The target is a growth inhibitor from Alicyclobacillaceae.

Target sequence: MTYKAGEIVLTVFPFADLTSRKKRPVLIVSSEPLHRDRGEYIGLMITSHEVRDSWDIEVNDWRQASLLFPSVVRVSKVFGLEDANITRKLGRMTERDLVGVLECFRKALY

Starting nanobody, numbered sequentially along the chain: QVQLQESGGGLVQAGGSLRLSCAASGNTSGIDPMGWYRQAPGKEREFVAAINSEGITTYADSVKGRFTISRDNAKNTVYLQMNSLKPEDTAVYYCASTDADYWGQGTQVTVSS

The two are predicted to dock like this:
Amino acid sequence: MTYKAGEIVLTVFPFADLTSRKKRPVLIVSSEPLHRDRGEYIGLMITSHEVRDSWDIEVNDWRQASLLFPSVVRVSKVFGLEDANITRKLGRMTERDLVGVLECFRKALY
Amino acid sequence: QVQLQESGGGLVQAGGSLRLSCAASGNTSGIDPMGWYRQAPGKEREFVAAINSEGITTYADSVKGRFTISRDNAKNTVYLQMNSLKPEDTAVYYCASTDADYWGQGTQVTVSS
């Protein structure tokens, strides 16, 4: 099973004390070959907090993406993920929102 | 683990009001946002309202101006004040969080004409 770029997954991250975990939606932006070869994904943080600046991209179609709440992608909050970090798929970002996020993410890289 | 417990549902005549509560307990650190969905018989579950820890609210168009969501962060509790109720508001109301793994059992709201 491989999650694809544009899909939104619910993730669990341990805190430093390893006894507390926080669940968080994450947008998958990595390719299928990365997961096939390494069992890994690259994802971007999704949050319900307001846009802070131009490096945060609103998810305009958050209902269609199956998010509970109006949401923002923070493109600078990048996560490496493995299967064990993912609880389940929540949904898929619409193409218009995904294009905007990926353009912003590329600008953050170079 | 987080447990969500709804209360406040019941039977009310059209035009009446009800106030729903949803209390979160257990490992509640970082619960954000919380909200309400509803499901009428034979229909899909639909979004009603949500509120985040900063107090930012969002409403479905069908309830804007009639419903108000609020929260007490100290108690990890959200409230849904439902005014000017209509028969179309009849449904089971579910509390939920962004974690998506945490849903309440639901509370029945029935609005008679």
């Amino acid at each position: 099973m491989t999650y694809k770029a544009g899909e939104i997954v619910l993730t669990v991250f341990p805190f430093a004390d390893l006894t507390s975990r926080k669940k968080r939606p994450v947008l998958i932006v990595s390719s299928e070959p990365l997961h096939r070869d390494r069992g890994e994904y690259i994802g971007l943080m999704i949050t319900s907090h307001e846009v802070r600046d131009s490096w945060d991209i609103e998810v305009n179609d958050w209902r269609q993406a199956s998010l509970l709440f109006p949401s923002v992608v923070r493109v600078s909050k990048v996560f490496g993920l493995e299967d064990a970090n993912i609880t389940r798929k929540l949904g898929r970002m619409t193409e218009r929102d995904l294009v905007g996020v990926l353009e912003c993410f590329r600008k953050a890289l170079y | 683990q987080v447990q969500l417990q709804e209360s406040g549902g019941g039977l009310v005549q059209a035009g009446g009001s009800l106030r729903l509560s949803c209390a979160a307990s257990g490992n509640t650190s970082g619960i954000d946002p919380m909200g309400w969905y509803r499901q009428a018989p034979g229909k899909e579950r639909e979004f009603v309202a949500a509120i985040n820890s900063e107090g930012i609210t969002t409403y479905a168009d069908s309830v804007k101006g009639r419903f108000t969501i609020s929260r007490d962060n100290a108690k990890n509790t959200v409230y849904l004040q439902m005014n000017s109720l209509k028969p179309e508001d009849t449904a089971v109301y579910y509390c939920a969080s962004t974690d998506a793994d945490y849903w309440g059992q639901g509370t029945q709201v029935t609005v008679s004409s």

Every structure and binding outcome here comes from computation, and none from experiment.

## Variant 1: P33T

The P33T form of the binder is predicted to grip the target far more tightly. In CDR1, Pro33 rests against the target's Ser48 and Phe69. Threonine keeps the Phe69 contact and hydrogen bonds to Ser48, while the binder's Trp103 gains packing on the target's Leu68. A small side chain offering both a methyl and a hydroxyl probably suits this half-greasy, half-polar spot. The swap is carried forward.

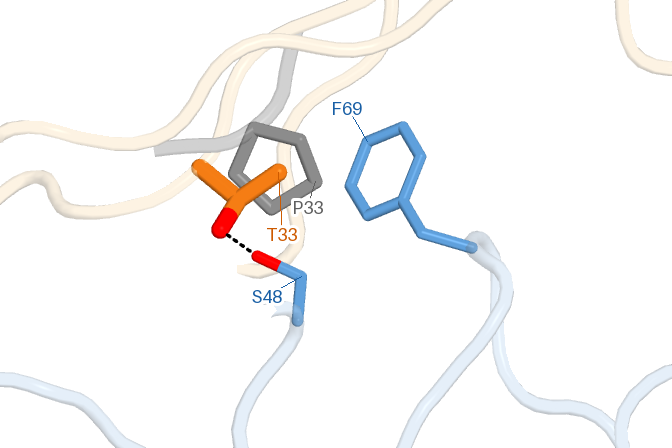
P33T beside the target's Ser48 and Phe69, with the old side chain gray, the new one orange and target residues blue. In every panel, a dashed line is a polar contact in that particular model; the description keeps to bonds found in a majority of the models.

## Variant 2: S29E, T33F, E54Q

Bearing S29E, T33F and E54Q, the binder is expected to bind much less strongly than the best design so far. Phe33 lies against the target's Ser48 and Phe69 but cannot supply threonine's hydrogen bond. In CDR2, Gln54 loses glutamate's bond to the target's His49, as does the neighboring Asn52. CDR1 position 29 stays peripheral. The lost bonds may explain the drop, though no single swap can be blamed.

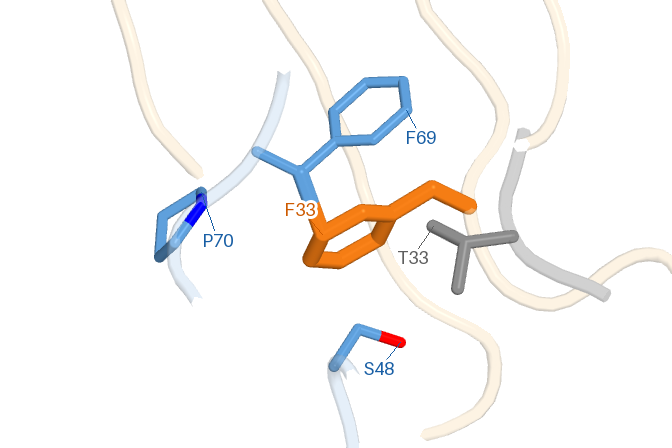
T33F with the target's Ser48, Phe69 and Pro70.

## Variant 3: E54T

Compared with the best design so far, the binder carrying E54T shows essentially no change in predicted affinity. Thr54 only grazes the target's His49, while the binder's Ile56 picks up packing on the target's Glu50. Glutamate's hydrogen bond seems dispensable, or the new packing offsets its loss. Glu54 stays.

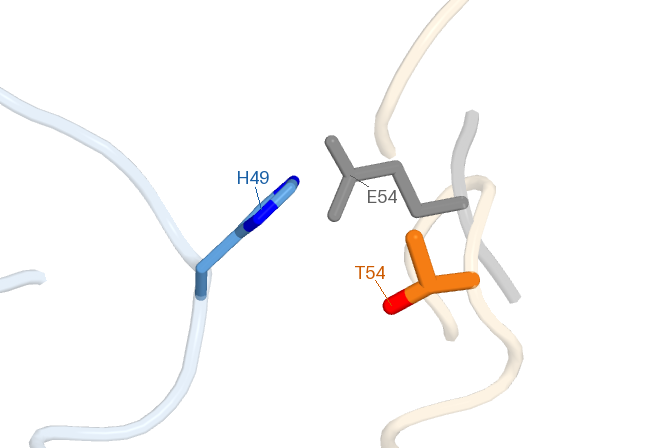
E54T near the target's His49.

## Variant 4: D32H, T98W

The D32H, T98W form is modelled to hold the target less tightly. In CDR1, His32 bonds to the target's His49, where aspartate had no steady partner. In CDR3, Thr98 packs on the target's Leu10, whereas tryptophan spreads across Pro25, Ile46 to Ser48, Phe69 and Ser71. The binder shifts, and its Phe47 and Asn52 lose their holds on the target's Pro70 and His49. The added bulk may cost more than it brings.

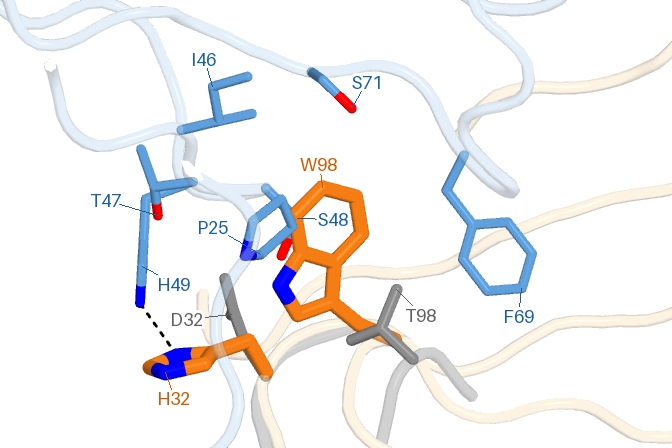
T98W and D32H, with the old binder laid onto the new pose, among target residues including Pro25, Ser48, His49 and Phe69.

## Variant 5: E54Q, T98Y, D99Y

With E54Q, T98Y and D99Y, the binder is predicted to bind less strongly. Tyr98 leaves the target's Leu10 for Pro25, Ser48 and Phe69, and hydrogen bonds to Ser71. Next to it, Tyr99 packs on Pro25 in place of aspartate's contact with Lys23, and Gln54 lets go of His49. Again a large ring at binder position 98 accompanies a decline, though removing two negative charges could also matter.

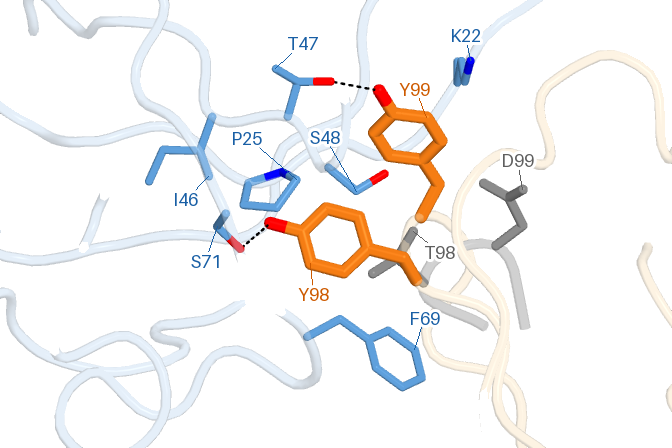
T98Y and D99Y, with the old binder laid onto the new pose, near target residues including Pro25, Ser48, Phe69 and Ser71.

## Variant 6: A96G

Against the best design so far, A96G brings a large loss of computed affinity. At the base of CDR3, the Ala96 methyl packs on the target's Phe69, which glycine hardly reaches. Removing it probably leaves a gap beside the ring and may also loosen the binder's loop.

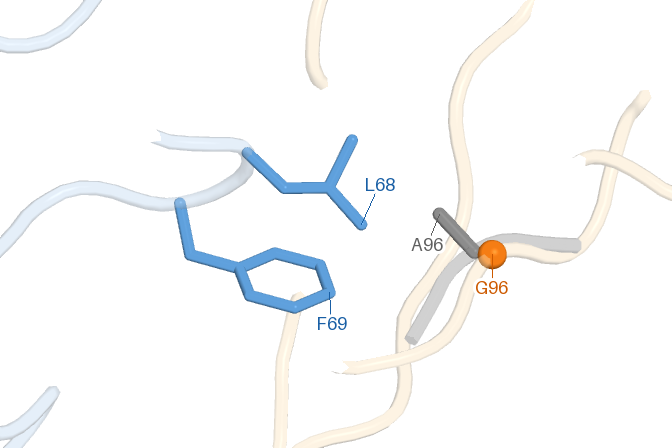
A96G next to the target's Leu68 and Phe69.

## Variant 7: G30D

The G30D form is expected to have a weaker grip. In CDR1, Gly30 skims the target's basic stretch from Arg21 to Lys23. Aspartate packs on Arg21 and Lys22 but forms no salt bridge. The contacts do not explain the loss; the loop may need glycine's backbone freedom.

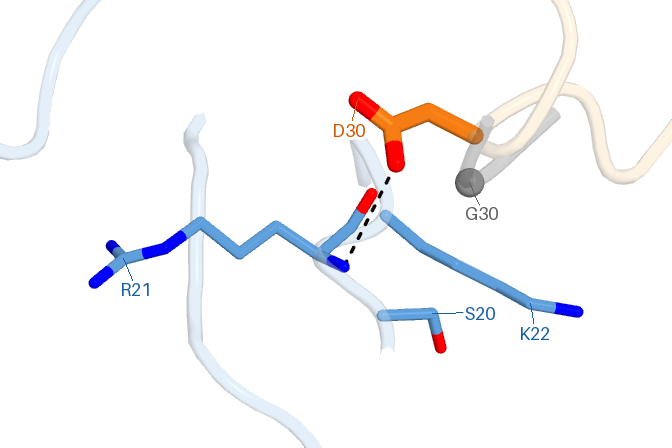
G30D by the target's Ser20, Arg21 and Lys22.

## Variant 8: E54I

Bearing E54I, the binder is modelled to bind far less strongly. Isoleucine packs on the target's His49 instead of hydrogen bonding to it. Threonine gave up that bond without penalty, so the likelier problem is a wholly nonpolar side chain beside a polar target loop.

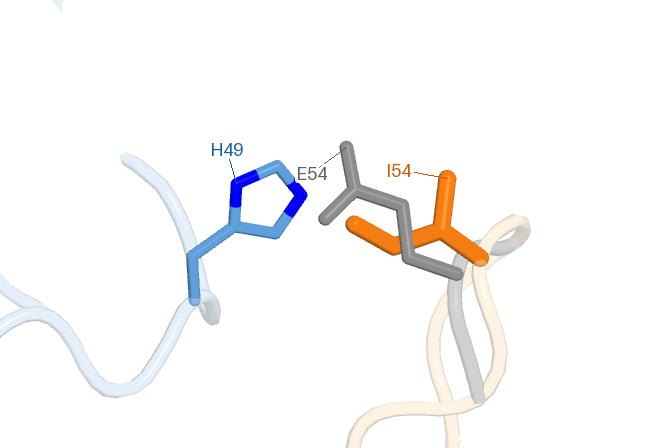
E54I against the target's His49.

## Variant 9: T33V, A96T

Relative to the best design so far, the binder carrying T33V and A96T loses predicted affinity. Val33 packs on the target's Leu68 and Phe69 but lacks the hydroxyl for Ser48, and Thr96 sits on Leu68 rather than Phe69. The pose shifts, and the binder's Asp32 and Asn52 now bond to Ser48. In its framework, however, Tyr37 loses a bond to the Leu68 backbone and Phe47 leaves Phe69 and Pro70, which may outweigh those gains.

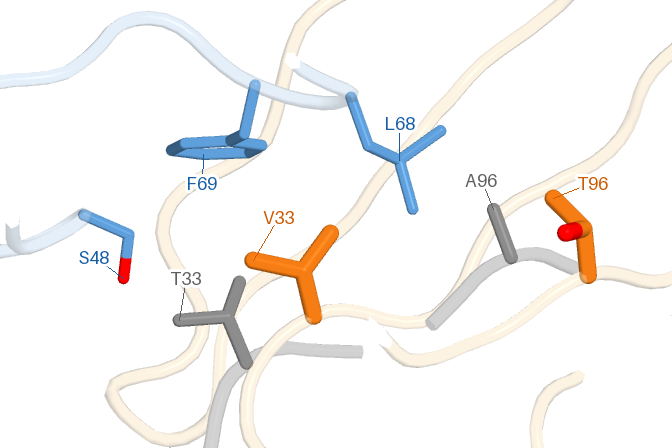
T33V and A96T with the target's Ser48, Leu68 and Phe69.

## Variant 10: E54D, S97G

The E54D, S97G form is predicted to grip less tightly. Asp54 preserves the hydrogen bond to the target's His49, and CDR3 position 97 only brushes the target's Leu68 and Phe69 either way. The binder's Ala96 loses its packing on Phe69, perhaps because an adjacent glycine makes the loop more mobile.

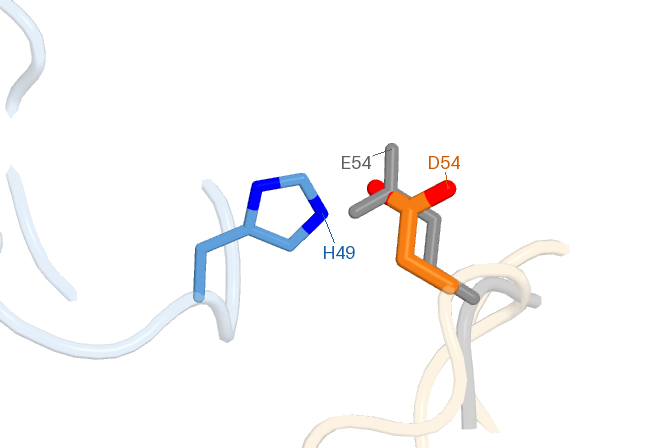
E54D beside the target's His49.

## Variant 11: T33P, E54K, T98D

With T33P, E54K and T98D, the binder is expected to bind much less strongly. No reliable pose emerges, so new contacts cannot be read. Proline undoes the favorable swap from variant 1, lysine reverses the charge near the target's His49, and aspartate puts a charge where threonine met the target's Leu10. Their effects cannot be separated.

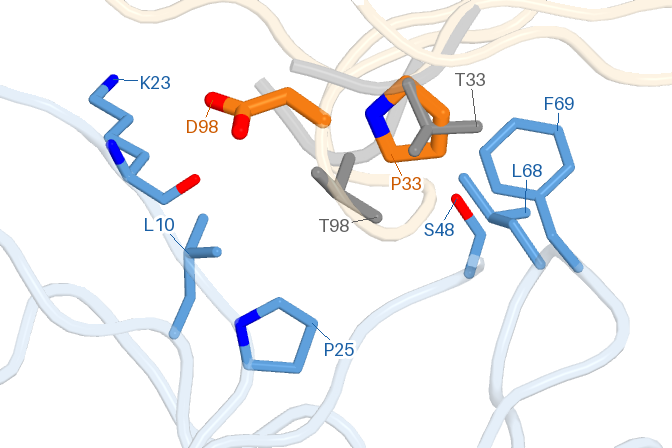
T98D and T33P, laid onto the earlier design's pose, near target residues including Leu10, Lys23, Ser48 and Phe69.

## Variant 12: D32G, S97E

Compared with the best design so far, D32G with S97E lowers the modelled affinity. Binder position 32 has no steady partner before or after. Glu97 reaches further than serine to form a salt bridge with the target's Lys23, and the binder's Asp99 gains one with Arg88. Yet Ala96 again comes off the target's Phe69, suggesting that charge pairs do not make up for disturbed packing.

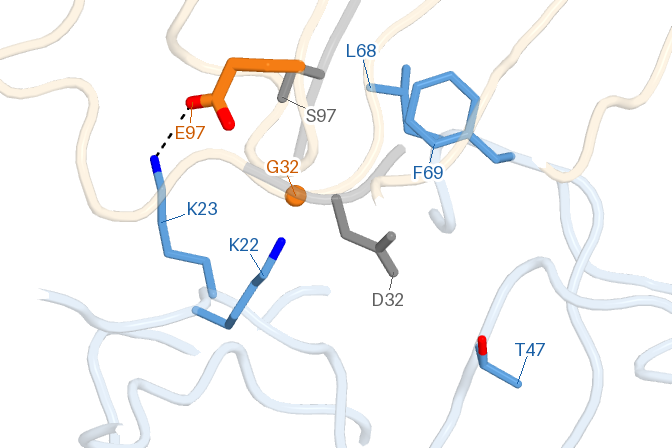
S97E and D32G near target residues including Lys22, Lys23, Leu68 and Phe69.

## Variant 13: N52S, E54T, D99E

The N52S, E54T, D99E form has a weaker predicted hold on the target. Both CDR2 swaps give up hydrogen bonds to the target's His49, and Glu99 packs on Pro25 instead of Lys23. New links from the binder's Asp32 to His49 and Asp101 to Lys23 apparently do not compensate. Since E54T alone was neutral, suspicion falls on the other swaps or the combination.

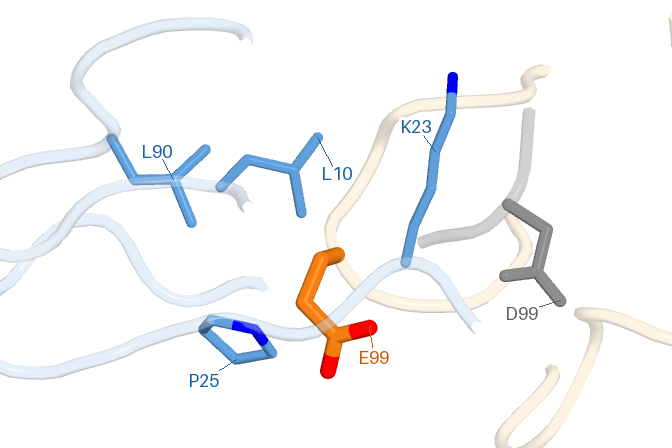
D99E, with the old binder laid onto the new pose, among the target's Leu10, Lys23, Pro25 and Leu90.

## Variant 14: T98D, A100Y

Bearing T98D and A100Y, the binder is predicted to bind more strongly. Ala100 has no steady contact, but tyrosine settles among the target's Leu10, Pro25, Leu67, Leu68 and Leu90, and hydrogen bonds to the backbones of Lys23 and Leu68. Asp98 leaves Leu10, forms a salt bridge with Lys22, bonds to Ser48 and packs on Phe69.

The pose shifts, costing the binder's Phe47 its contacts with Phe69 and Pro70, and Asn52 its bond to His49. Filling a hydrophobic patch while pairing a charge plausibly outweighs this, although neither swap is tested alone. T98D also appeared in variant 11, so its value may depend on its partners. Both swaps are kept.

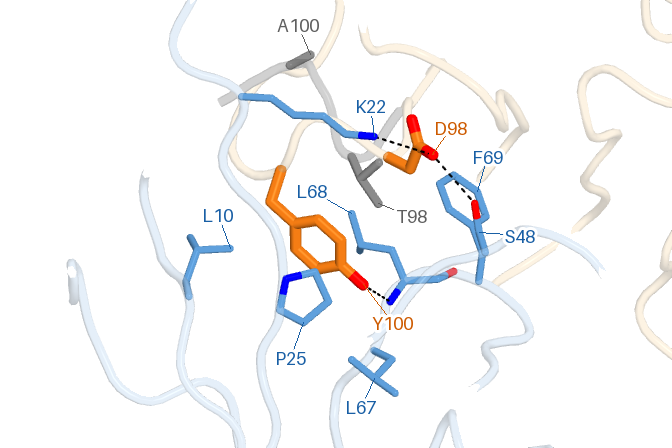
A100Y and T98D, with the old binder laid onto the new pose, among target residues including Leu10, Lys22, Pro25, Ser48 and Leu68.

## Variant 15: D32M, S97D, Y100G

Against the new best design so far, the binder carrying D32M, S97D and Y100G shows a steep fall in computed affinity. Its pose is too uncertain to assign contacts. Losing the Tyr100 ring is a likely cause, but methionine also replaces the aspartate lying on the target's His49, and Asp97 adds a charge near the target's Leu68 and Phe69.

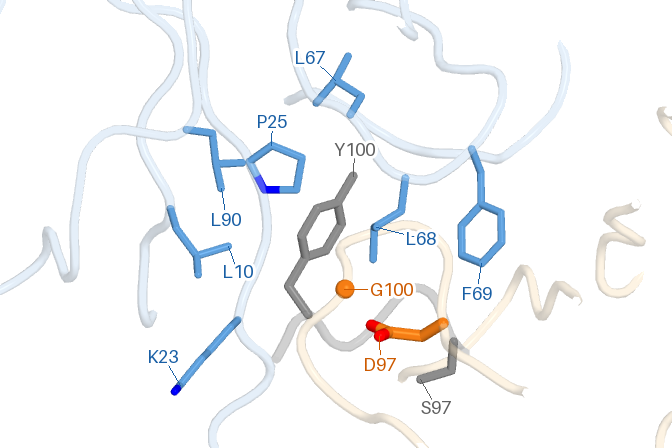
Y100G and S97D, laid onto the earlier design's pose, near target residues including Leu10, Pro25, Leu68, Phe69 and Leu90.

## Variant 16: D32S, S53D, E54S

The D32S, S53D, E54S form is expected to grip more tightly. Ser32 keeps aspartate's packing on the target's His49 and adds a hydrogen bond to Ser48. CDR2 positions 53 and 54, previously only glancing contacts, now bond to the target's His49 and Glu50 respectively, and the binder's Asn52 also bonds to Glu50. Short polar groups seem to fit this loop, and moving the acid from 54 to 53 may ease repulsion from Glu50. All three are kept and share the credit.

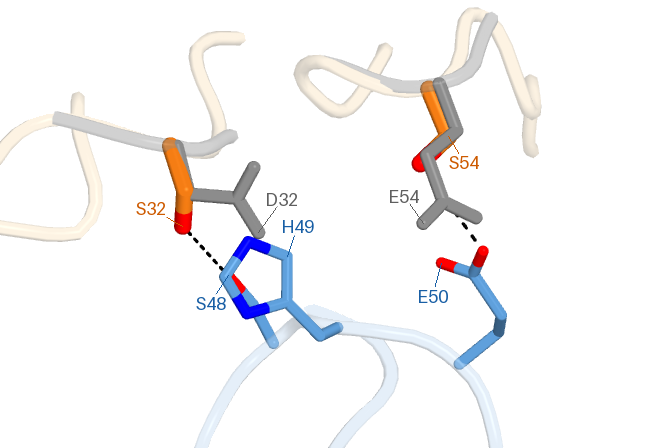
D32S and E54S along the target's Ser48, His49 and Glu50.

## What the predictions favor

Variant 16 is the best overall, with a confidently modelled interface and far stronger predicted binding than the start. It carries D32S, P33T, S53D, E54S, T98D and A100Y.

Final sequence: QVQLQESGGGLVQAGGSLRLSCAASGNTSGISTMGWYRQAPGKEREFVAAINDSGITTYADSVKGRFTISRDNAKNTVYLQMNSLKPEDTAVYYCASDDYDYWGQGTQVTVSS

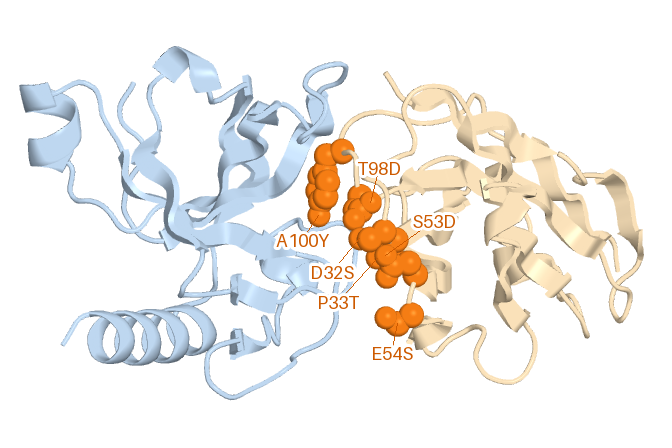
The final complex, with the target pale blue, the binder pale orange and side chains that differ from the start as orange spheres.

On the target's Ser48 to Glu50 loop, the predictions favor compact hydrogen-bonding side chains: Ser32, Thr33, Asn52, Asp53 and Ser54. Thr33 has the clearest support, having helped on its own.

The target's hydrophobic surface calls for close packing. The binder's Tyr100 covers the patch around Leu10, Pro25, Leu68 and Leu90, while framework Tyr37 and Trp103 meet Leu68, Ala50 meets Phe69 and Phe47 meets Trp62. The target's basic strands suit well-placed acids, with Asp98 pairing with Lys22 and Asp101 with Lys23 and Arg88.

In the binder, the predictions argue against isoleucine at 54, glycine at 96 and aspartate at 30, each unfavorable alone. Combined swaps more tentatively warn against large rings at 33 or 98, changing Ser97 and removing Tyr100. Extra contacts are best avoided when they merely add bulk or charge at the expense of the fit around the target's Leu68 and Phe69.